Q: The target is a bacterial BrnT family toxin: MQFEWDEAKNLENVRKHEIDFADVPEIFEGPMLIELDERFNYGEDRWFGIGLLGNGVAVVVWIERQNDVIRIISARRANRHERQRLKQYLSY

The starting antibody Fv, numbered sequentially along its heavy (H:) and light (L:) chains, is: VH: EVQLVQSGAEVKKPGESLKISCKGSGYSFYYYAIAWVRQMPGKGLEWMGMIYPGSLFTRYSPSFQGQVTISADKSITTAYLQWSSLKASDTAMYYCARPHQPSLFAMGYWGQGTLVTVSS VL: DIVMTQTPLSSPVTLGQPASISCRSSQSVLSRDGIIYLSWLQQRPGQPPRLLIYKASNRFSGVPDRFSGSGAGTDFTLKISRVEAEDVGVYYCMQLFQEQFTFGGGTKVEIK

Backbone model:
């Protein structure tokens, strides 16, 4: 799996959310609660995942390209509701 | 090219232990779950459980919880299915499978299968 | 558990004619975000399973366009528009939505 992103969007994500897209690949090493991100599905499906990143829980939005490539769109820390959803998913 | 290569056929007696393997190649092993699927002779497919080799997180089907152990060794890109004490009813073909993409567990890649025969 | 029920159990078909396979789930496999977590697999004699269709209707890479999937809710259909000799085998539906994955019992497609 290869990861790509728009560096301008990464710089904005670091400024807004204090998460560098270079650190995001770790979230794909474990289970995620995954949903379609309907807000951005025009042209290409965007996926929303709640998973583990470092010592916390993060939300990542990505596009799946051909040849095993993941384009990272955004990443932020999960809110309380999202952390509870992941905890319940992992407990089952 | 993505490949899942399984260990060879096994002939065992009841009560013996067994560990079979599934080696992934041609992709980043750490980023994809590996599922194990049983097919009893002349029967359909049954999901046994799965592992995320990067985190070692493991999930079992209720029917197989406590019956087998699923594990992985990231350093050799290999997942395992293991019995502590085989029964004759464990005679089956065992497949490993990997999802096509992270968003869905559409099992796009399958190993060739490992035939396990358990008989007295 | 979500039980997947397939009909028919066996589908003898004349070469070049269509085949239709049904799969019914005991409850919805539609996620709250609108994704249908239903797949179709083909298992040719002596071979491992092969992915044909995912998300109820999406053909997997390399799958011929004579294979099509449809359905919603609890009722799903796999169609083969013109059966070829290489299509002989057992076809399984598979649901992926629950905490565990379940398969239908299989439908054998054979040439009569």
């Amino acid at each position: 799996m290869q990861f790509e992103w728009d560096e301008a969007k990464n710089l904005e994500n670091v400024r807004k959310h204090e998460i560098d897209f270079a650190d995001v690949p770790e979230i794909f090493e474990g289970p995620m609660l995954i949903e379609l991100d309907e807000r951005f599905n025009y042209g290409e499906d965007r996926w929303f995942g709640i998973g583990l990143l470092g010592n916390g829980v993060a939300v990542v939005v990505w596009i799946e390209r051909q040849n095993d490539v993941i384009r990272i769109i955004s990443a932020r820390r999960a809110n309380r509701h999202e952390r509870q959803r992941l905890k319940q998913y992992l407990s089952y | 090219e993505v490949q899942l290569v399984q260990s060879g056929a096994e002939v065992k007696k009841p009560g013996e232990s067994l560990k079979i393997s599934c080696k992934g190649s041609g992709y980043s092993f750490y980023y994809y779950a590996i599922a194990w699927v049983r097919q009893m002779p002349g029967k359909g497919l049954e999901w046994m459980g799965m592992i995320y080799p990067g985190s070692l997180f493991t999930r079992y089907s209720p029917s197989f919880q406590g019956q087998v152990t699923i594990s992985a060794d990231k350093s050799i890109t290999t997942a395992y299915l293991q019995w502590s004490s085989l029964k004759a009813s464990d005679t089956a073909m065992y497949y490993c499978a990997r999802p096509h993409q992270p968003s869905l567990f559409a099992m796009g890649y399958w190993g060739q299968g490992t035939l396990v025969t358990v008989s007295s | 558990d979500i039980v997947m029920t397939q009909t028919p159990l066996s589908s003898p078909v004349t070469l070049g004619q269509p085949a239709s396979i049904s799969c019914r789930s005991s409850q919805s496999v539609l996620s709250r975000d609108g994704i249908i977590y239903l797949s179709w697999l083909q298992q040719r004699p002596g071979q491992p399973p092969r992915l044909l269709i995912y998300k109820a209707s999406n053909r997997f890479s390399g799958v011929p366009d004579r294979f099509s999937g449809s359905g919603a809710g609890t009722d799903f259909t796999l169609k083969i528009s013109r059966v070829e000799a290489e299509d002989v085998g057992v076809y399984y539906c598979m649901q992926l939505f629950q905490e565990q994955f379940t398969f239908g019992g299989g439908t054998k497609v054979e040439i009569k």

A: Every structure and outcome here is a computed prediction, not a measurement.

Q: Does binding benefit from methionine in place of H:Ser28, tyrosine in place of H:Phe57 and arginine in place of H:Ser103?

A: The originals touch, respectively, target Met1, Pro31 and Leu90, and Trp47 and Glu64. The combination strongly disfavours predicted binding. No reliable complex emerges, and no single substitution can be blamed. The start remains our reference, the best design so far.

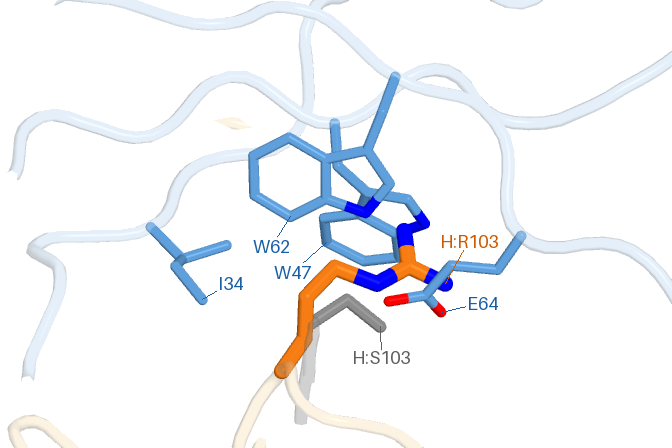
Arginine in place of H:Ser103 is overlaid on the earlier pose, old side chain gray and new orange, with target Ile34, Trp47, Trp62 and Glu64 blue. Dashes in these pictures mark polar contacts in a single prediction; some don't hold up in repeat predictions, and the text doesn't count them.

Q: Is the binder worse with isoleucine in place of H:Phe57, which rests against target Pro31 and Leu90?

A: Yes, it is predicted to bind far worse, with no dependable placement. A branched side chain may fit this hydrophobic patch less well than a flat ring.

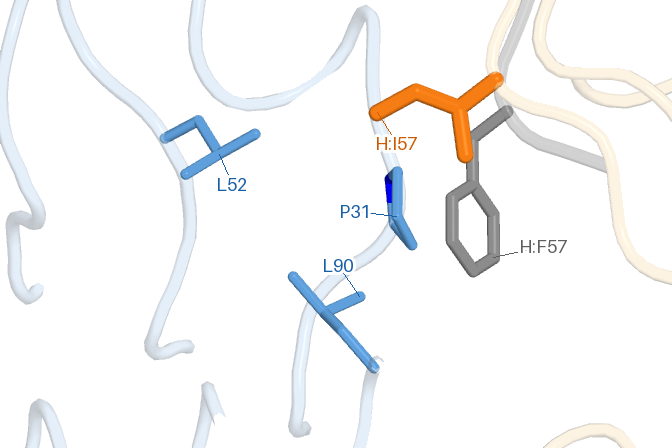
Isoleucine in place of H:Phe57 appears with target Pro31, Leu52 and Leu90.

Q: What follows from glutamate in place of L:Lys55, which grazes target Asp45?

A: Predicted binding becomes much weaker, and the pose is uncertain. Repulsion between the two acids is a plausible cause.

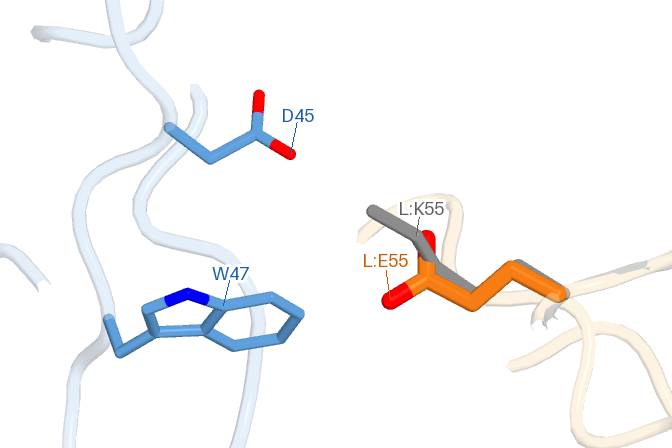
Glutamate in place of L:Lys55 is overlaid on the earlier pose beside target Asp45 and Trp47.

Q: Does glutamate in place of H:Ser55 favour binding?

A: This CDR-H2 serine hydrogen-bonds to the backbone of target Glu29. The substitution strongly disfavours modelled binding, leaving no trustworthy pose. Target Glu26 and Glu29 probably repel the added charge.

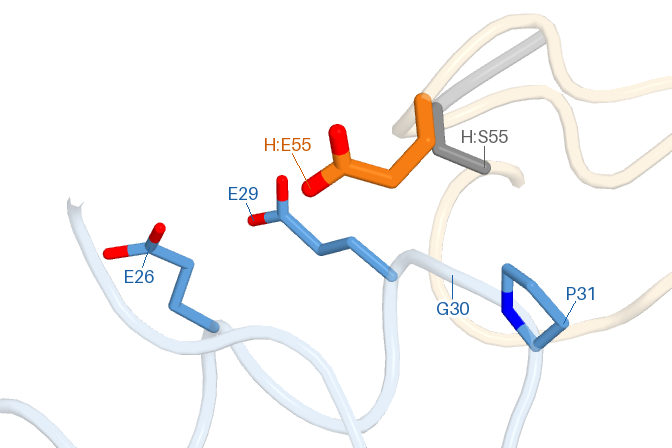
Glutamate in place of H:Ser55 appears with target Glu26, Glu29, Gly30 and Pro31.

Q: Is binding worse with leucine in place of H:Phe57, against target Pro31 and Leu90?

A: Yes, far worse in the prediction, without a convincing complex. Hydrophobicity alone seems insufficient here.

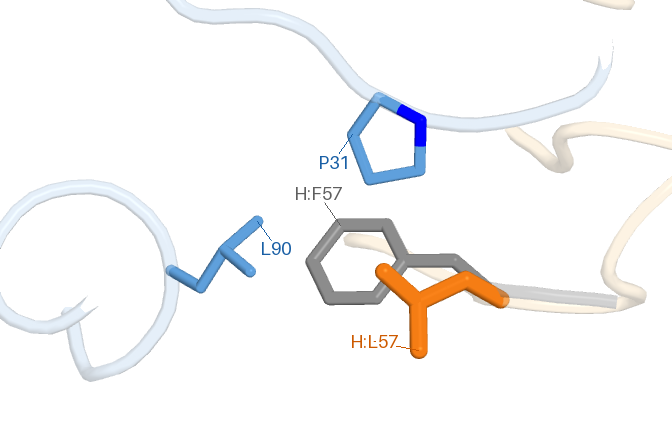
Leucine in place of H:Phe57 appears with target Pro31 and Leu90.

Q: What happens with isoleucine in place of H:Tyr31 and asparagine in place of both H:Tyr52 and H:Phe57?

A: H:Tyr31 contacts target Met1, Phe3, Pro25, Phe28 and Glu29; the other rings cover target Gly30, Pro31 and Leu90. Computed binding becomes much weaker, with no settled pose. Removing three rings probably strips away much of the packing.

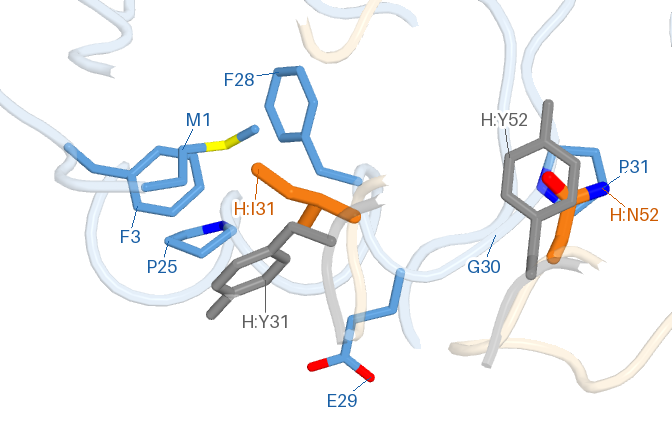
Isoleucine in place of H:Tyr31 and asparagine in place of H:Tyr52 are overlaid on the earlier pose near target Met1, Phe28 and Pro31.

Q: Does threonine in place of H:Tyr30, which only brushes target Phe28 and Glu29, favour binding?

A: It favours predicted binding, and this variant becomes the reference. Threonine packs against target Glu29 and hydrogen-bonds to it, suggesting that the shorter side chain positions its hydroxyl better.

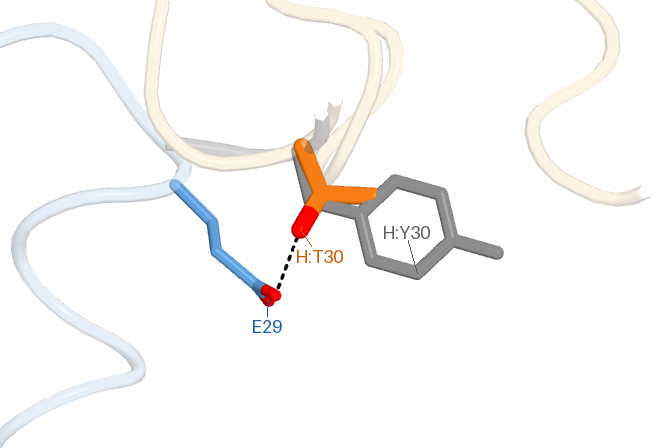
Threonine in place of H:Tyr30 appears with target Glu29.

Q: Is the binder worse with histidine in place of H:Ser103, which touches target Trp47 and hydrogen-bonds to Glu64?

A: No, it is expected to bind about the same, so the reference stands. Histidine keeps both partners and reaches target Ile34, perhaps offsetting a lost backbone hydrogen bond to Glu64.

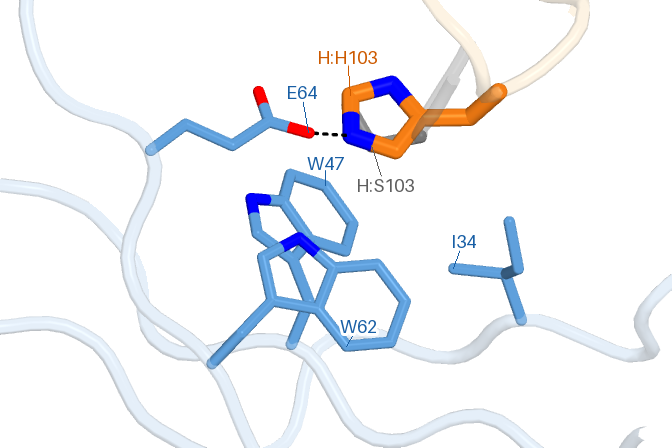
Histidine in place of H:Ser103 appears with target Ile34, Trp47, Trp62 and Glu64.

Q: What is the consequence of proline in place of L:Gln100, which lies against target Tyr92?

A: Modelled binding becomes weaker. That contact disappears, although H:Pro102 gains one with target Ile70. Proline may also constrain CDR-L3 unfavourably.

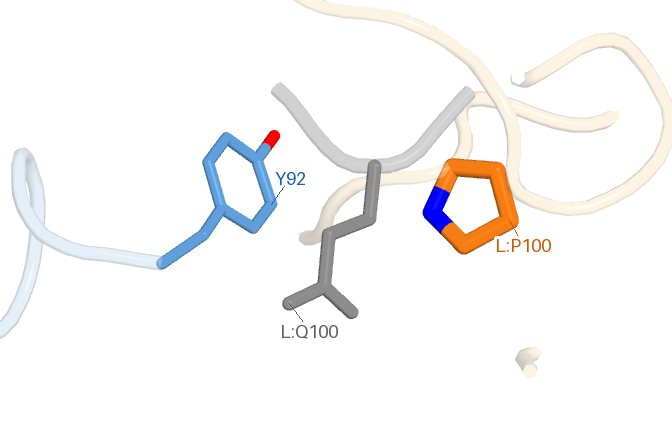
Proline in place of L:Gln100 appears with target Tyr92.

Q: Is binding favoured by asparagine in place of H:Tyr31, glutamate in place of H:Gly54 and phenylalanine in place of L:Arg32?

A: The tyrosine covers the patch around target Phe28, the glycine skims Glu29, and the arginine forms a salt bridge with Glu35, near target Arg85. Predicted binding is strongly disfavoured, with no credible pose. Lost packing, acid repulsion and the missing salt bridge could each contribute.

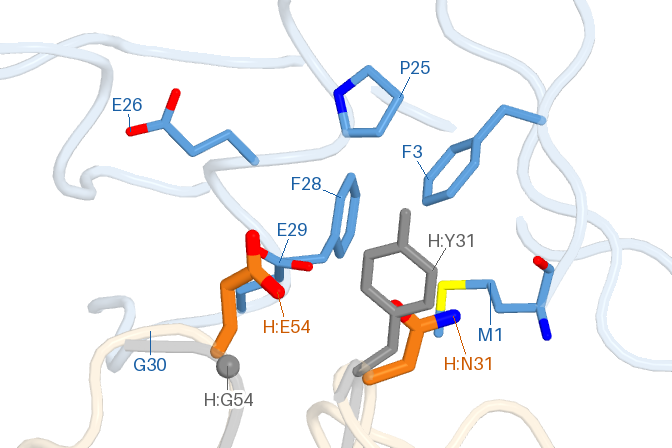
Asparagine in place of H:Tyr31 and glutamate in place of H:Gly54 are overlaid on the earlier pose near target Glu26, Phe28 and Glu29.

Q: Is binding worse with glutamine in place of H:Arg59, which touches target Tyr92 and hydrogen-bonds to the backbone of Tyr89?

A: No, it is predicted to be about the same, and arginine stays. Glutamine hardly reaches target Tyr92, so those contacts appear dispensable.

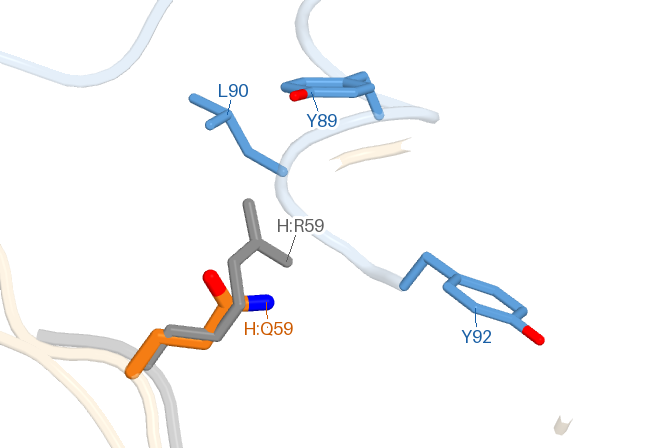
Glutamine in place of H:Arg59 appears with target Tyr89, Leu90 and Tyr92.

Q: What results from tyrosine in place of H:Gln101, lysine in place of L:Arg32 and leucine in place of L:Asp33?

A: The glutamine grazes target Glu64, the arginine pairs with Glu35, and the aspartate touches Glu35 and hydrogen-bonds to the Leu36 backbone. Computed binding becomes much weaker. Tyrosine packs against target Glu64 and leucine against Glu35 and Leu36, but the salt bridge and that hydrogen bond vanish. These losses may outweigh the gains, including new contacts from L:Ile35 and L:Tyr37.

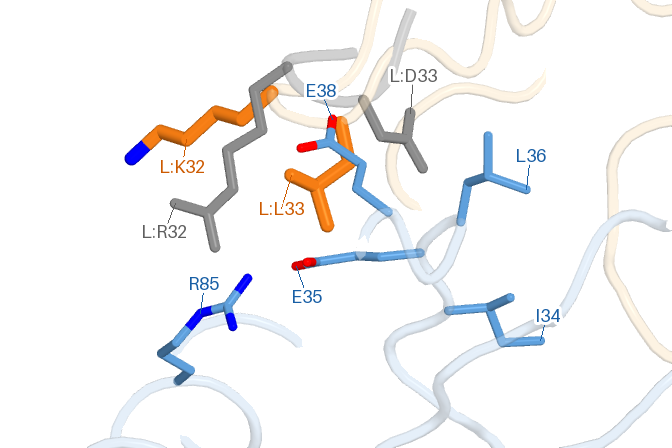
Leucine in place of L:Asp33 and lysine in place of L:Arg32 appear with target Glu35, Leu36 and Arg85.

Q: Does asparagine in place of H:Gly54, in faint contact with target Glu29, favour binding?

A: It disfavours predicted binding. Asparagine presses against target Glu29, while H:Tyr52 loses its contact there and H:Ser55 its hydrogen bonds. A side chain here probably displaces the loop.

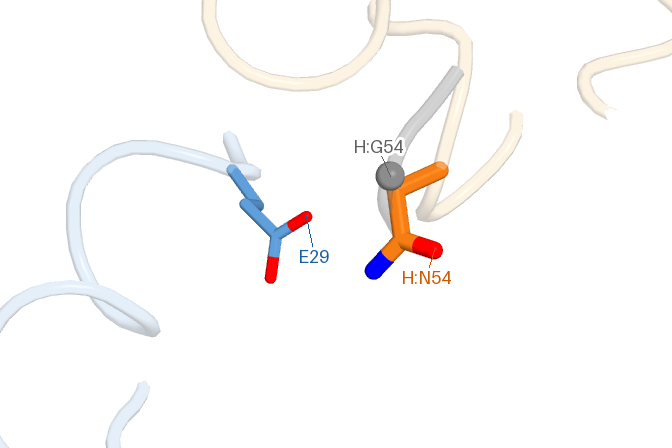
Asparagine in place of H:Gly54 appears with target Glu29.

Q: Is the binder worse with lysine in place of H:Ser55, glycine in place of H:Leu56 and histidine in place of H:Ser103?

A: The serines hydrogen-bond to target Glu29 and Glu64 respectively; the leucine has no lasting contact. This variant is predicted to bind better and becomes the reference. Lysine keeps the backbone-to-backbone bond with target Glu29, touches Gly30 and Leu52, and forms a salt bridge with Glu26. Histidine adds target Ile34, while H:Tyr52 loses Glu29. Charge pairing would fit glutamate's poor showing at H:55, but no variant isolates the lysine.

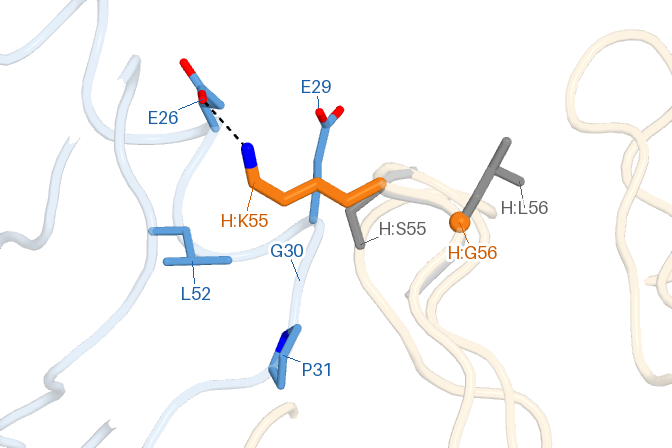
Lysine in place of H:Ser55 and glycine in place of H:Leu56 appear with target Glu26, Glu29, Gly30 and Leu52.

Q: What comes of valine in place of H:Pro99, which makes no consistent target contact?

A: Modelled binding becomes stronger, making this the reference. Valine also stays off the target, but H:Pro102 gains target Trp62 and L:Asp33 gains Trp47, while hydrogen bonds to the target backbone at Met1 and Leu36 are lost. The effect is probably indirect, through the shape of CDR-H3.

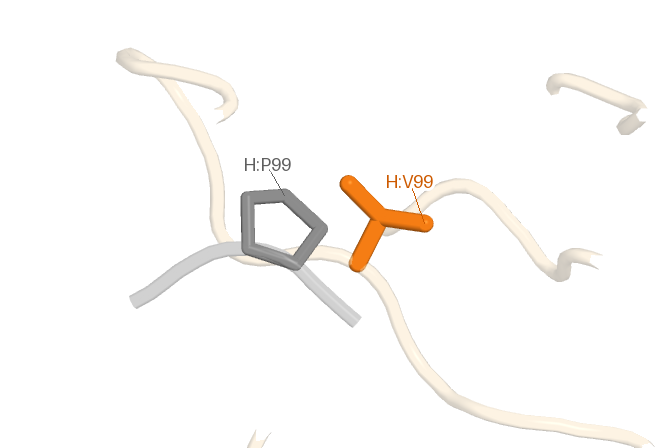
Valine in place of H:Pro99 appears with no target residue close enough to draw.

Q: Does isoleucine in place of H:Tyr31 favour binding on its own?

A: The ring spans target Met1, Phe3, Pro25, Phe28 and Glu29. The substitution disfavours predicted binding. Isoleucine retains only Met1, and contacts gained by H:Arg59 and H:His103 apparently cannot compensate.

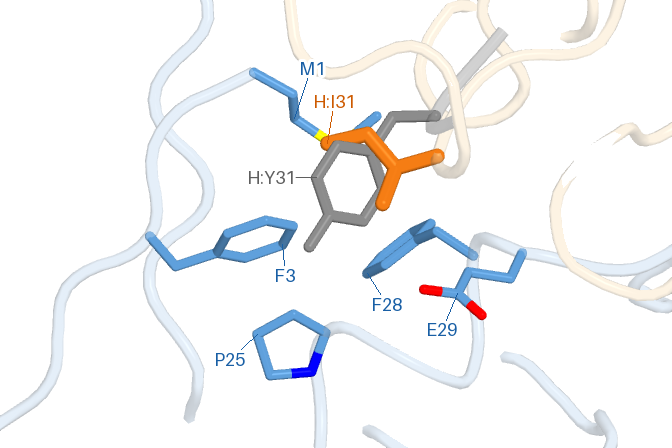
Isoleucine in place of H:Tyr31 appears with target Met1, Phe3, Pro25, Phe28 and Glu29.

Q: Is binding worse with asparagine in place of H:Tyr31, on that same patch?

A: Yes, it is predicted to be far worse. Again only target Met1 remains in reach, though H:Phe57 and L:Gln98 gain contacts elsewhere. A small polar residue likely suits this largely hydrophobic surface even less than isoleucine.

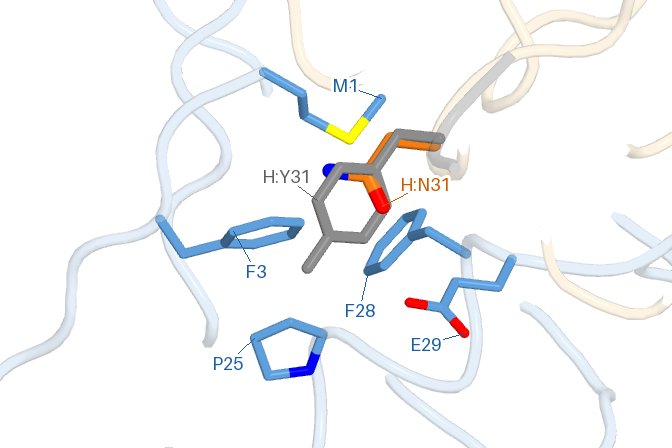
Asparagine in place of H:Tyr31 appears with target Met1, Phe3, Pro25, Phe28 and Glu29.

Q: Which design is best overall?

A: The variant carrying H:Thr30, H:Lys55, H:Gly56, H:Val99 and H:His103 has a confidently modelled interface and is predicted to bind far better than the start: VH: EVQLVQSGAEVKKPGESLKISCKGSGYSFTYYAIAWVRQMPGKGLEWMGMIYPGKGFTRYSPSFQGQVTISADKSITTAYLQWSSLKASDTAMYYCARVHQPHLFAMGYWGQGTLVTVSS VL: DIVMTQTPLSSPVTLGQPASISCRSSQSVLSRDGIIYLSWLQQRPGQPPRLLIYKASNRFSGVPDRFSGSGAGTDFTLKISRVEAEDVGVYYCMQLFQEQFTFGGGTKVEIK

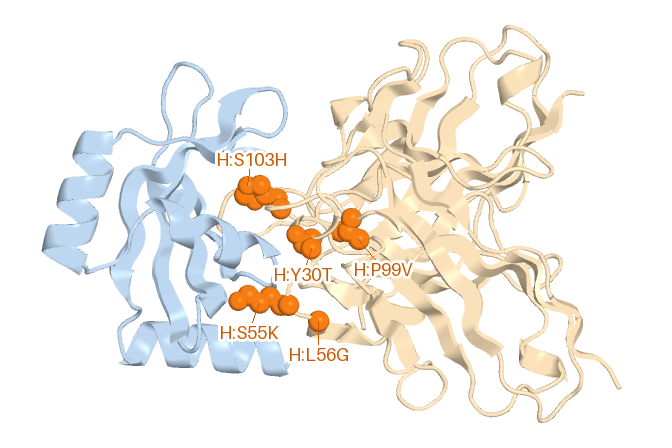
The final complex shows the target in pale blue and the binder in pale orange, with side chains that differ from the start as orange spheres.

Q: What does this target want from a binder?

A: The predictions favour aromatic rings on its hydrophobic patches: H:Tyr31 around target Phe28, and H:Phe57 against target Pro31 and Leu90. Near acidic target Glu26 and Glu29, they favour a short hydrogen-bond donor at H:30, glycine at H:54 and probably a positive charge at H:55. In CDR-H3, valine is preferred to proline at H:99, while H:103 accepts serine or histidine. L:Arg32 and L:Asp33 seem worth keeping, though neither is varied alone.

The predictions argue against smaller, nonaromatic side chains at H:31 or H:57, glutamate at H:55 or L:55, and proline at L:100.